The starting design is a 126-residue nanobody directed against cystatin-B, a cysteine protease inhibitor, from a laurasiatherian mammal.

Target sequence: MMCGGSSATQPATAETQAIADQVKPQLEEQENKKYTIFKAVEFRSQVVAGTNYFIKVQVDDDEFVHIRVFQSLPHENKPLALSSYQTHKARHDELAYF

Starting design: QVQLQESGGGLVQAGGSLRLSCAASGSKYLIIYMGWYRQAPGKEREFVAGITLDGKTYYADSVKGRFTISRDNAKNTVYLQMNSLKPEDTAVYYCAVLAFRRIGSGGNLGIAKTYWGQGTQVTVSS

This is the structural model for those sequences.
């Protein structure tokens, strides 16, 4: 990874959940769906001009979504953005870059 | 925590120059963005200049052409060369960095966070 760095997949933390929660409304709008379960389970990071977080989120007993969340550079003062996502993922689907 | 040490502030006459430095230390951090903010009495902290890991620079309109930001990645140090200083530049200047804390020996990165220095006073007399 030569675009400033990236990490391997890691267990989600409370900070990961906070990031997911900030973009949950954006995902619900795109999917026209309300998620009663929205538990971040793992994530990985990618340095770009800012940071991409790729987060695996549990939305039902055996249903996951992978979300990409963009955090802009500090001086840009922009909110976290849901930039892409993949639905209908399984528990063991690899959290890849997309 | 990353530790930030600013230096180079002081008193200078209008038209003069100063060079600020900020050294970031912390053995387990990847610093991806470094910058300078300033805060004058009674005003909100404002962005001055920033530089990314790959060298892209950003400047507030009020300082373009007068201030130059640069960094030394090997030393995790950012510099602000301030030329043609004006009384309006009087402020406490804060170093800020966006950094990942590395977790364990495997190169894992957590969530990037912004860390702030304690500030250095720049006073420009007329």
């Amino acid at each position: 990874m030569m675009c400033g760095g990236s990490s391997a997949t890691q267990p989600a933390t409370a900070e990961t959940q906070a990031i997911a929660d900030q973009v949950k409304p954006q995902l619900e709008e795109q999917e026209n769906k309300k998620y009663t379960i929205f538990k971040a389970v793992e994530f990985r990071s990618q340095v770009v001009a800012g940071t991409n977080y790729f987060i695996k989120v549990q939305v039902d007993d055996d249903e996951f979504v992978h979300i990409r969340v963009f955090q802009s550079l500090p001086h840009e003062n922009k909110p976290l953005a849901l930039s892409s996502y993949q639905t209908h993922k399984a528990r063991h689907d690899e959290l890849a870059y997309f | 925590q990353v530790q930030l040490q600013e230096s180079g502030g002081g008193l200078v006459q209008a038209g003069g120059s100063l060079r600020l430095s900020c050294a970031a230390s912390g053995s387990k951090y990847l610093i991806i963005y470094m910058g300078w903010y300033r805060q004058a009495p009674g005003k909100e902290r404002e962005f001055v200049a920033g530089i990314t890991l790959d060298g892209k620079t950003y400047y507030a309109d009020s300082v373009k052409g007068r201030f130059t930001i640069s960094r030394d990645n090997a030393k995790n140090t950012v510099y602000l060369q301030m030329n043609s200083l004006k009384p309006e530049d009087t402020a406490v200047y804060y170093c800020a960095v966006l950094a990942f804390r590395r977790i364990g020996s495997g190169g894992n990165l957590g969530i990037a966070k912004t860390y702030w220095g304690q500030g250095t006073q720049v006073t420009v007399s007329s």

All structures here are predicted, and the binding outcomes are computed from them rather than measured. Residues are numbered sequentially along each chain.

The binder's CDR3 lies along the target's strands, making backbone hydrogen bonds to target Ser45, Tyr53 and nearby loop residue Gln10. Binder Ile111 sits between the target's helix and sheet, and binder Lys113 pairs with target Glu15. Binder Tyr33, Tyr37, Phe47, Tyr58 and Leu98 surround a second patch, target Leu73, Pro74 and His75. Each mutant is built on the running best and compared with it.

## Mutant 1: L98F/N108T

Binder Leu98 rests on target Pro74, and binder Asn108 on target Gln10. With both replaced, predicted affinity is essentially unchanged, and the starting design stays. Both contacts persist, the phenylalanine also reaches target Gln71, and the backbone of binder Leu109 bonds to target Ser7, without evident net benefit.

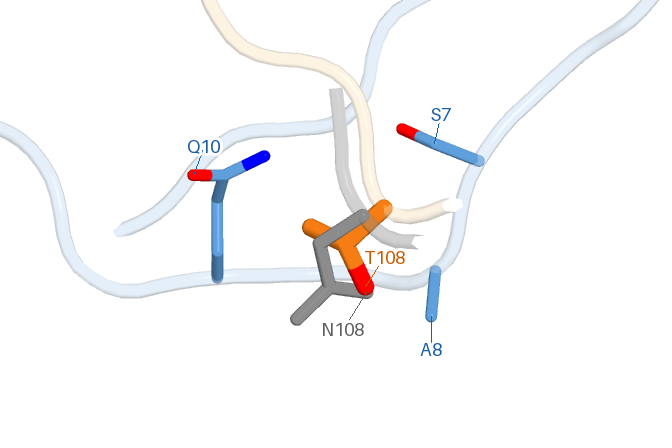
N108T beside target Ser7, Ala8 and Gln10, with the old side chain gray, the new one orange and target residues blue. The close-ups each come from a single predicted structure, whose polar contacts are dashed; the discussion ignores those that don't recur across predictions.

## Mutant 2: G110P/T114D

The backbone of binder Gly110 hydrogen-bonds to target Ser45, while binder Thr114 grazes target Pro74. Predicted affinity falls sharply, and the mutant is discarded. It cannot be placed reliably on the target. Proline restricts the backbone and lacks an amide hydrogen, so it may disrupt this bonded stretch, although the aspartate could also contribute.

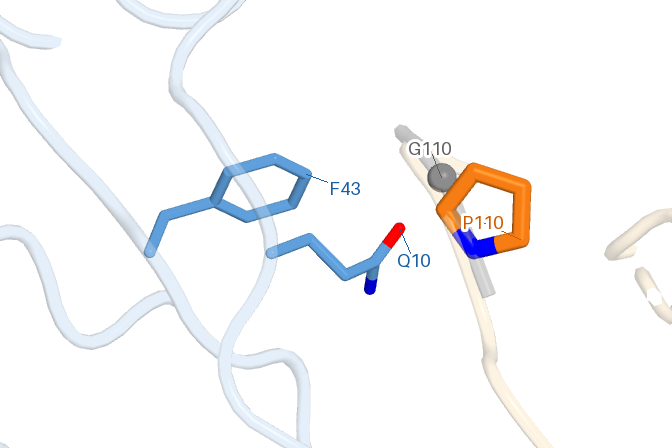
G110P with target Gln10 and Phe43.

## Mutant 3: F100L/G107L

Binder Phe100 covers target Ser45, Val47 and Thr51, and binder Gly107 brushes target Ser6 and Ser7. Predicted affinity rises substantially, making this the running best. Binder Leu100 keeps only the Val47 contact, Leu107 skims the target from Ser6 to Ala8, and binder Leu109 gains target Gly5. A smaller side chain at 100 may let CDR3 settle better, but the contacts do not clearly explain the gain.

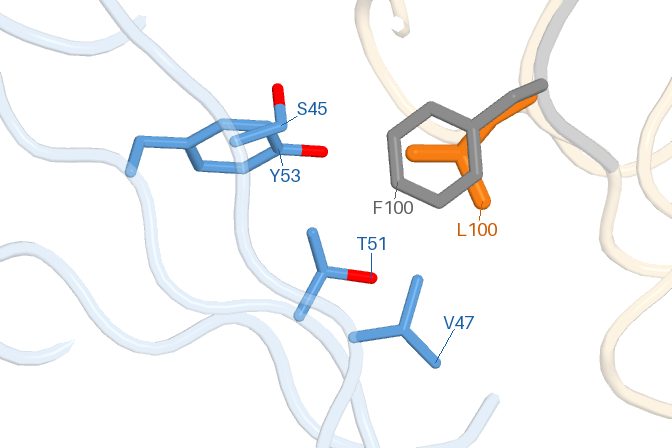
F100L with target Ser45, Val47, Thr51 and Tyr53.

## Mutant 4: Y33V/L107S/K113R

Binder Tyr33 lies against target Leu73, Pro74 and His75, hydrogen-bonding to the histidine. Binder Leu107 is peripheral, and Lys113 forms the salt bridge to target Glu15. Predicted affinity falls steeply, and nothing is kept. No dependable complex emerges. Valine has neither the ring's reach nor its hydrogen-bonding group, a plausible cause that this combination cannot isolate.

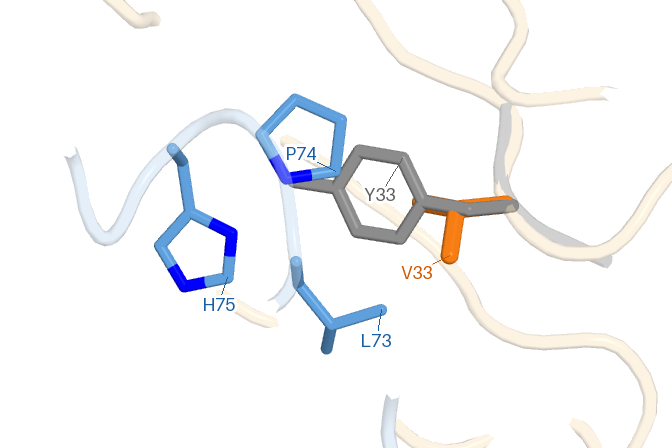
Y33V laid onto the earlier design's pose, with target Leu73, Pro74 and His75.

## Mutant 5: L30K/Y33R/L100F

Binder Leu30 and Leu100 meet target Val47, the first only faintly, while binder Tyr33 holds the patch around target His75. Predicted affinity falls far below that of the running best. The binding geometry is uncertain. Arginine probably replaces the aromatic ring poorly, and restoring Phe100 undoes part of the earlier favorable pair.

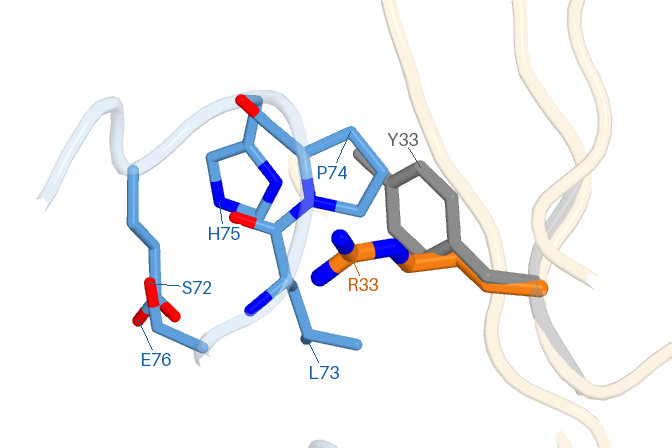
Y33R laid onto the earlier design's pose, with target Ser72 through Glu76.

## Mutant 6: T52I/I103L

Binder Thr52 contacts target Leu73, and binder Ile103 just reaches target Gln10. Predicted affinity holds steady, so neither substitution is adopted. The new side chains keep the same partners, suggesting that both positions have some latitude.

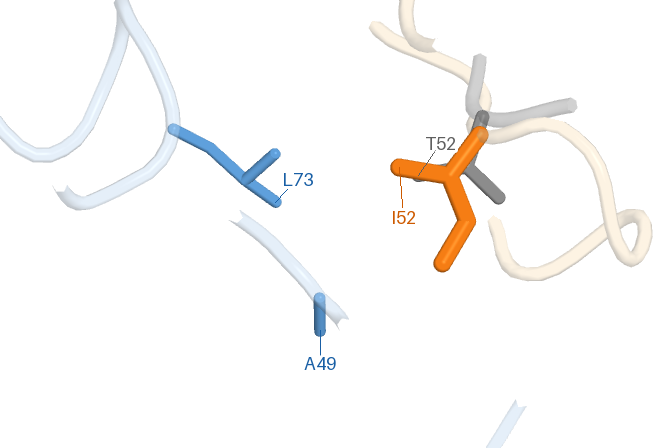
T52I with target Ala49 and Leu73.

## Mutant 7: L98F/T114K

Binder Leu98 and, marginally, Thr114 both touch target Pro74. Predicted affinity falls markedly, and the pair is dropped. Both new residues lie against that proline, and the phenylalanine adds target Gln71, so lost contacts are not the explanation. Because L98F is tolerated in mutant 1, the lysine is the likelier cause, perhaps through placing charge against a nonpolar ring.

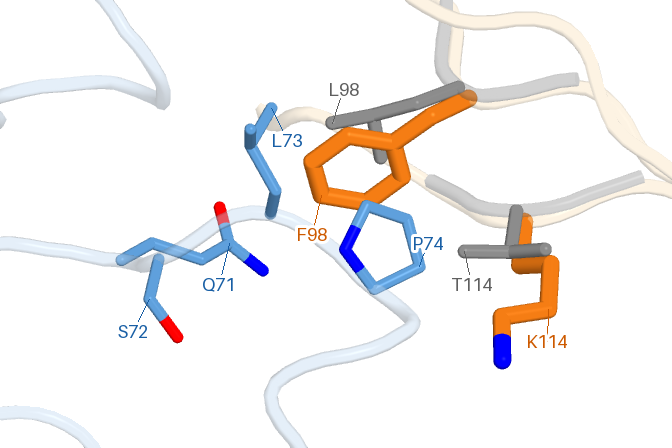
L98F/T114K with target Gln71 through Pro74.

## Mutant 8: L98W/G110Y

Large aromatics replace binder Leu98, on target Pro74, and binder Gly110, bonded to target Ser45. Predicted affinity falls heavily, leaving the running best in place. The model finds no convincing arrangement. Either ring may be too bulky for its site.

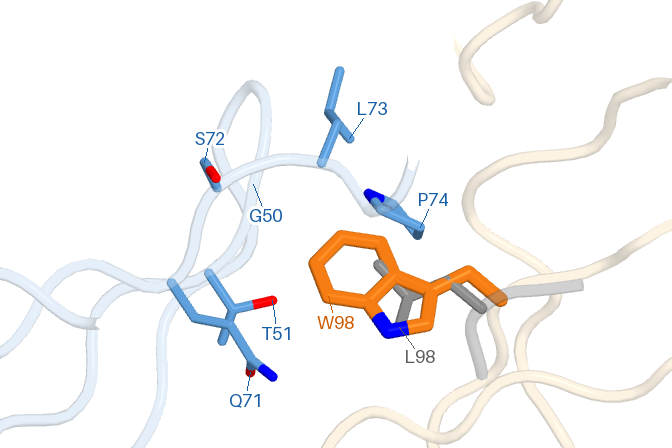
L98W with target Gly50, Thr51 and Gln71 through Pro74.

## Mutant 9: Y33W/I111F

Binder Tyr33 spans target Leu73 to His75, and binder Ile111 nestles among target Ile19, Phe43 and Tyr53. Predicted affinity stays level, and the mutant is not retained. Tryptophan preserves the tyrosine's contacts, including the hydrogen bond, and phenylalanine adds target Glu15 and Thr16, while binder Tyr37 loses its bond to the target's His75 backbone. Both sites seem to accept larger residues of similar chemistry.

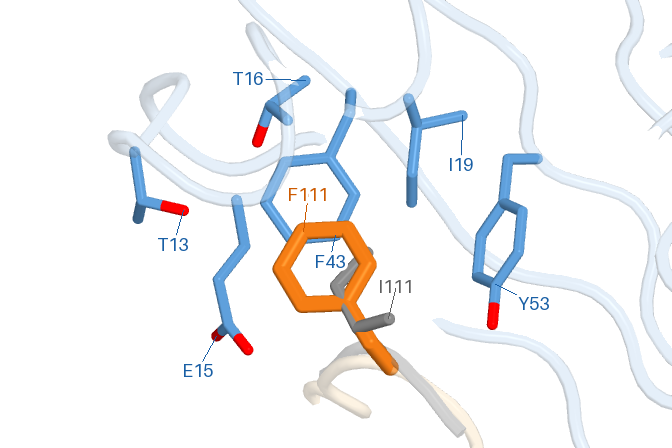
I111F with target Glu15, Thr16, Ile19, Phe43 and Tyr53.

## Mutant 10: L107N/N108T

Binder Leu107 sits loosely beside target Ser6 to Ala8, and binder Asn108 leans on target Gln10. Predicted affinity rises, and both substitutions carry forward. Binder Asn107 forms a backbone-to-backbone hydrogen bond with target Ala8, and the threonine keeps the Gln10 contact. Binder Leu109 trades its contact with target Gly5 for a backbone bond to target Ser7. Closer pairing with the target's N-terminal segment probably underlies the gain.

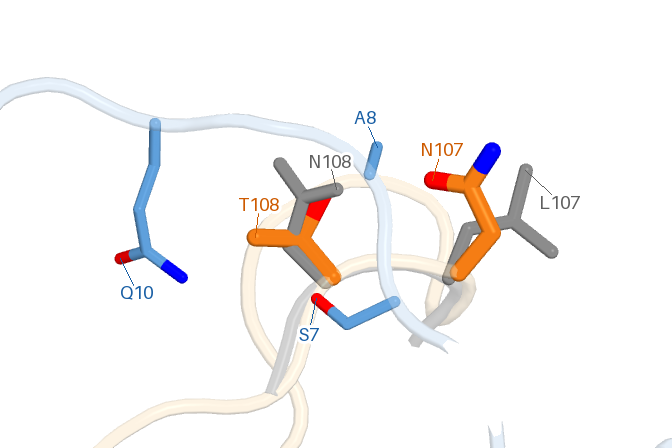
L107N/N108T with target Ser7, Ala8 and Gln10.

## Mutant 11: I32V/Y58E/I111L

Binder Ile32 touches target Val47, binder Tyr58 covers target Leu73 and His75, and binder Ile111 fills the site between helix and sheet. Predicted affinity falls sharply, and the running best stands. No trustworthy placement results. Exchanging an aromatic ring for a carboxylate beside a leucine is the most suspect change, though the two conservative substitutions may also matter.

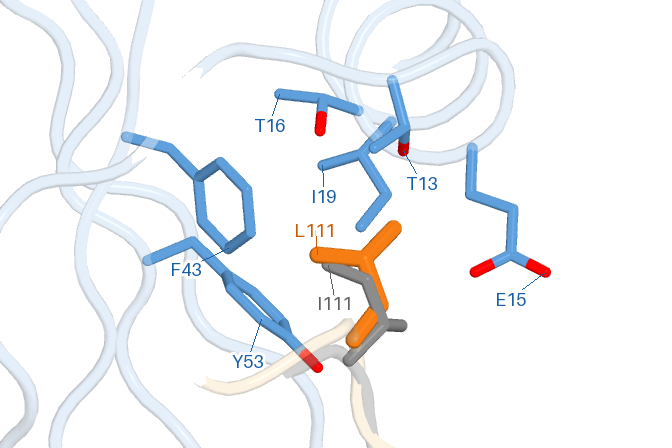
I111L with target Glu15, Ile19, Phe43 and Tyr53.

## Mutant 12: L109F/G110N

Binder Leu109 rests on target Ser7 and makes backbone bonds to target Ser7, Gln10 and Ser45, the last shared with binder Gly110. Predicted affinity falls, so the pair is set aside. Of these bonds only the one to Gln10 survives, and the asparagine merely grazes target Glu15. Binder Leu100 also leaves target Val47. The loop appears to shift, and new contacts from binder Asn107 to target Ser6 and Ser7 do not compensate.

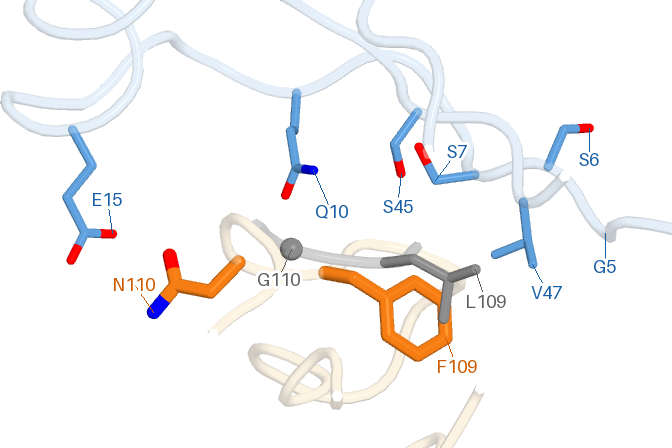
L109F/G110N with target Ser7, Gln10, Glu15 and Ser45.

## Mutant 13: Y58R/L109A/A112M

Binder Tyr58 lies on target Leu73 and His75. Backbone bonds tie binder Leu109 to target Ser7, Gln10 and Ser45, and binder Ala112 to target Tyr53 and Gln71. Predicted affinity falls a long way, and the mutant is rejected. Its orientation is unresolved. The substitutions may disturb both patches at once, removing a ring from one and reshaping CDR3 at the other.

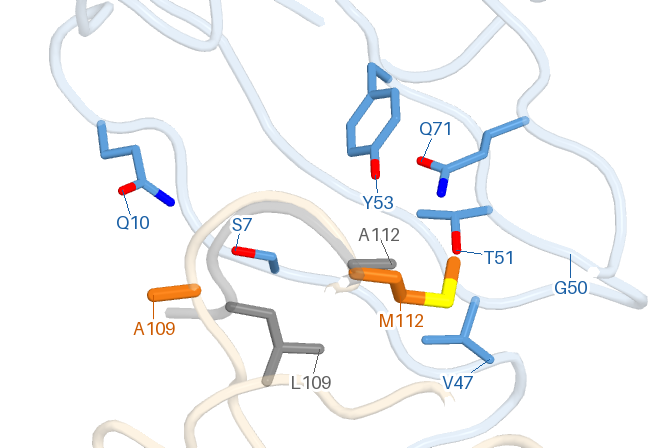
L109A/A112M laid onto the earlier design's pose, with target Ser7, Gln10, Tyr53 and Gln71.

## Mutant 14: I32S/T52I/I103V

Binder Ile32 contacts target Val47, while binder Thr52 and Ile103 only brush target Leu73 and Gln10, respectively. Predicted affinity rises, giving a new running best. Serine and valine keep their predecessors' contacts, and binder Ile52 fits against target Ala49 and Leu73. Binder Tyr37 closes onto target His75, and binder Ala112 gains target Thr51 but loses its bond to Gln71. Added nonpolar contact may help, but T52I brings no gain in mutant 6, so its companions or the background probably matter.

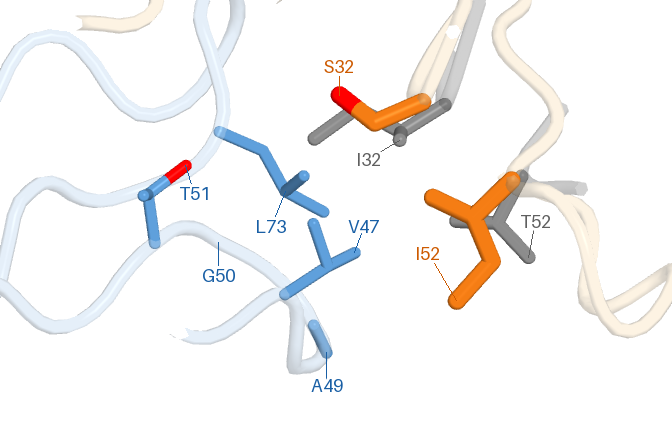
I32S/T52I with target Val47, Ala49 and Leu73.

## Mutant 15: L109K/A112V

Binder Leu109 bonds to target Ser7, Gln10 and Ser45, and binder Ala112 meets target Thr51 and Tyr53. Predicted affinity falls steeply, and neither substitution is kept. The lysine retains only a glancing contact with Gln10, and the valine only the backbone bond to Tyr53. Binder Tyr37, Leu100 and Thr108 lose contacts while Asn107 and Gly110 gain some, suggesting that CDR3 is displaced.

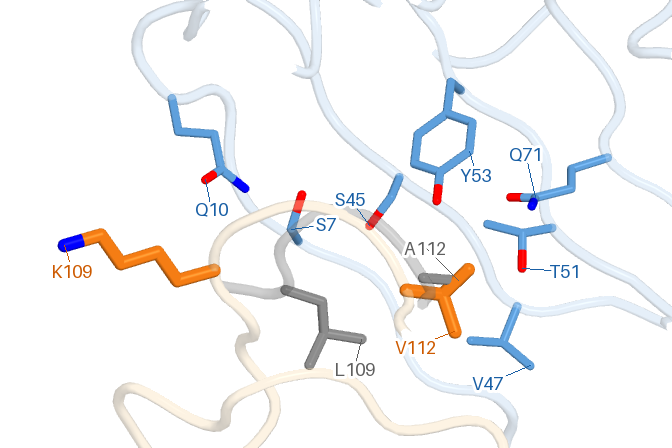
L109K/A112V with target Ser7, Gln10, Ser45, Thr51 and Tyr53.

## Mutant 16: Y33V/Y58S/L98I

Binder Tyr33, Tyr58 and Leu98 together enclose target Leu73 to His75. With all three replaced, predicted affinity falls greatly, and the running best is unchanged. The complex cannot be modelled reliably. Losing two rings probably strips away much of the surface that holds this patch.

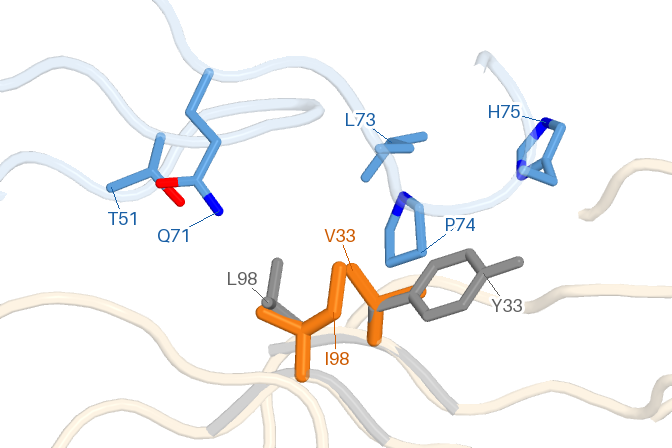
Y33V/L98I laid onto the earlier design's pose, with target Leu73, Pro74 and His75.

## Mutant 17: L53M/L109N

Binder Leu53 hardly reaches target Val47, whereas binder Leu109 engages target Ser7, Gln10 and Ser45. Predicted affinity falls markedly, and the mutant is dropped. The methionine meets target Gly4, but the asparagine loses the leucine's backbone bonds. Neighboring contacts rearrange, with binder Gly110 switching from target Ser45 to Gln10. The leucine side chain may be what positions this stretch of backbone.

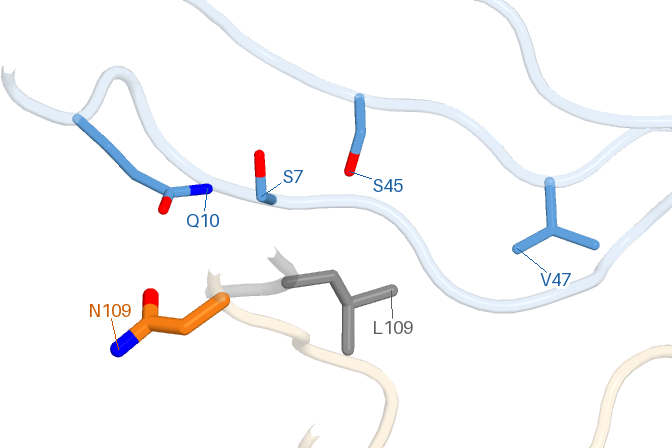
L109N with target Ser7, Gln10, Ser45 and Val47.

## Mutant 18: G110A/K113H

Binder Gly110 bonds to target Ser45, and binder Lys113 pairs with target Glu15. Predicted affinity is about the same, so the running best remains. Alanine keeps the backbone bond, and histidine contacts and hydrogen-bonds to the glutamate. Binder Leu109 loses its bond to target Ser7, and binder Ala112 its contact with target Thr51. A methyl group at 110 and a polar partner for the glutamate appear acceptable.

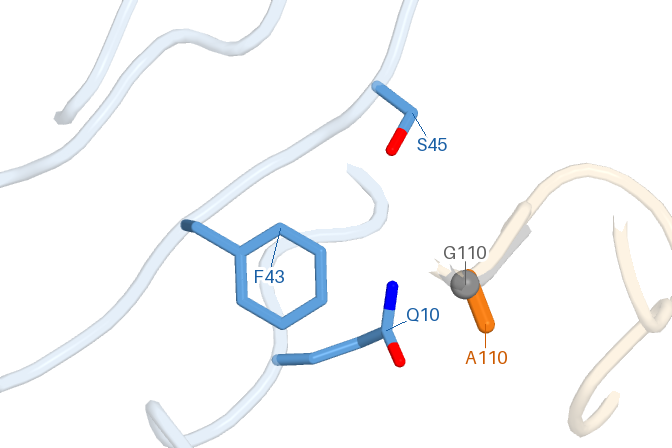
G110A with target Gln10, Phe43 and Ser45.

## The overall best design

Mutant 14 is the overall best, with predicted affinity far above the start and a confidently modelled interface. Relative to the starting design, it carries I32S/T52I/F100L/I103V/G107N/N108T.

Final sequence: QVQLQESGGGLVQAGGSLRLSCAASGSKYLISYMGWYRQAPGKEREFVAGIILDGKTYYADSVKGRFTISRDNAKNTVYLQMNSLKPEDTAVYYCAVLALRRVGSGNTLGIAKTYWGQGTQVTVSS

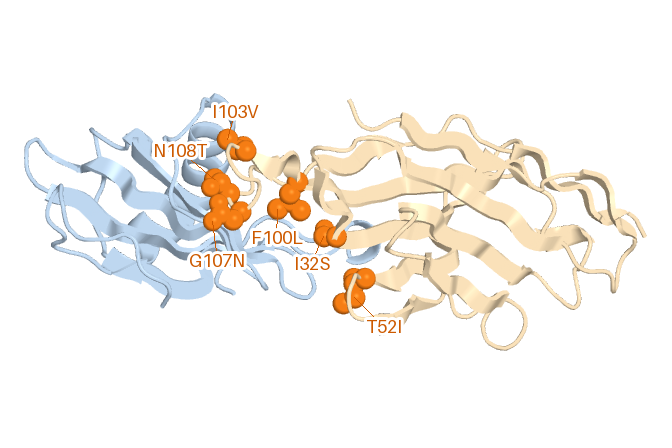
The whole final complex, with the target pale blue, the binder pale orange and side chains that differ from the start as orange spheres.

The predictions favor a binder that holds two patches, although every mutant combines substitutions, so individual preferences are inferred. At the first, the backbone of binder residues 107 to 112 bonds to target Ser7, Ala8, Gln10, Ser45 and Tyr53. This stretch does best with Asn107, Thr108, Leu109, glycine or alanine at 110, and a small Ala112. Binder position 111 suits a hydrophobic isoleucine or phenylalanine, and 113 a lysine or histidine able to engage target Glu15. Leucine is favored at binder position 100, against target Val47.

At the second patch, target Leu73 to His75, the predictions favor a hydrogen-bonding aromatic at binder position 33, tyrosine at 58, and nonpolar Ile52 and Leu98, supported by framework Tyr37 and Phe47. They argue against small or charged replacements at 33 and 58, exchanging Leu109, proline or larger side chains at 110, added bulk at 112, and charge at 114.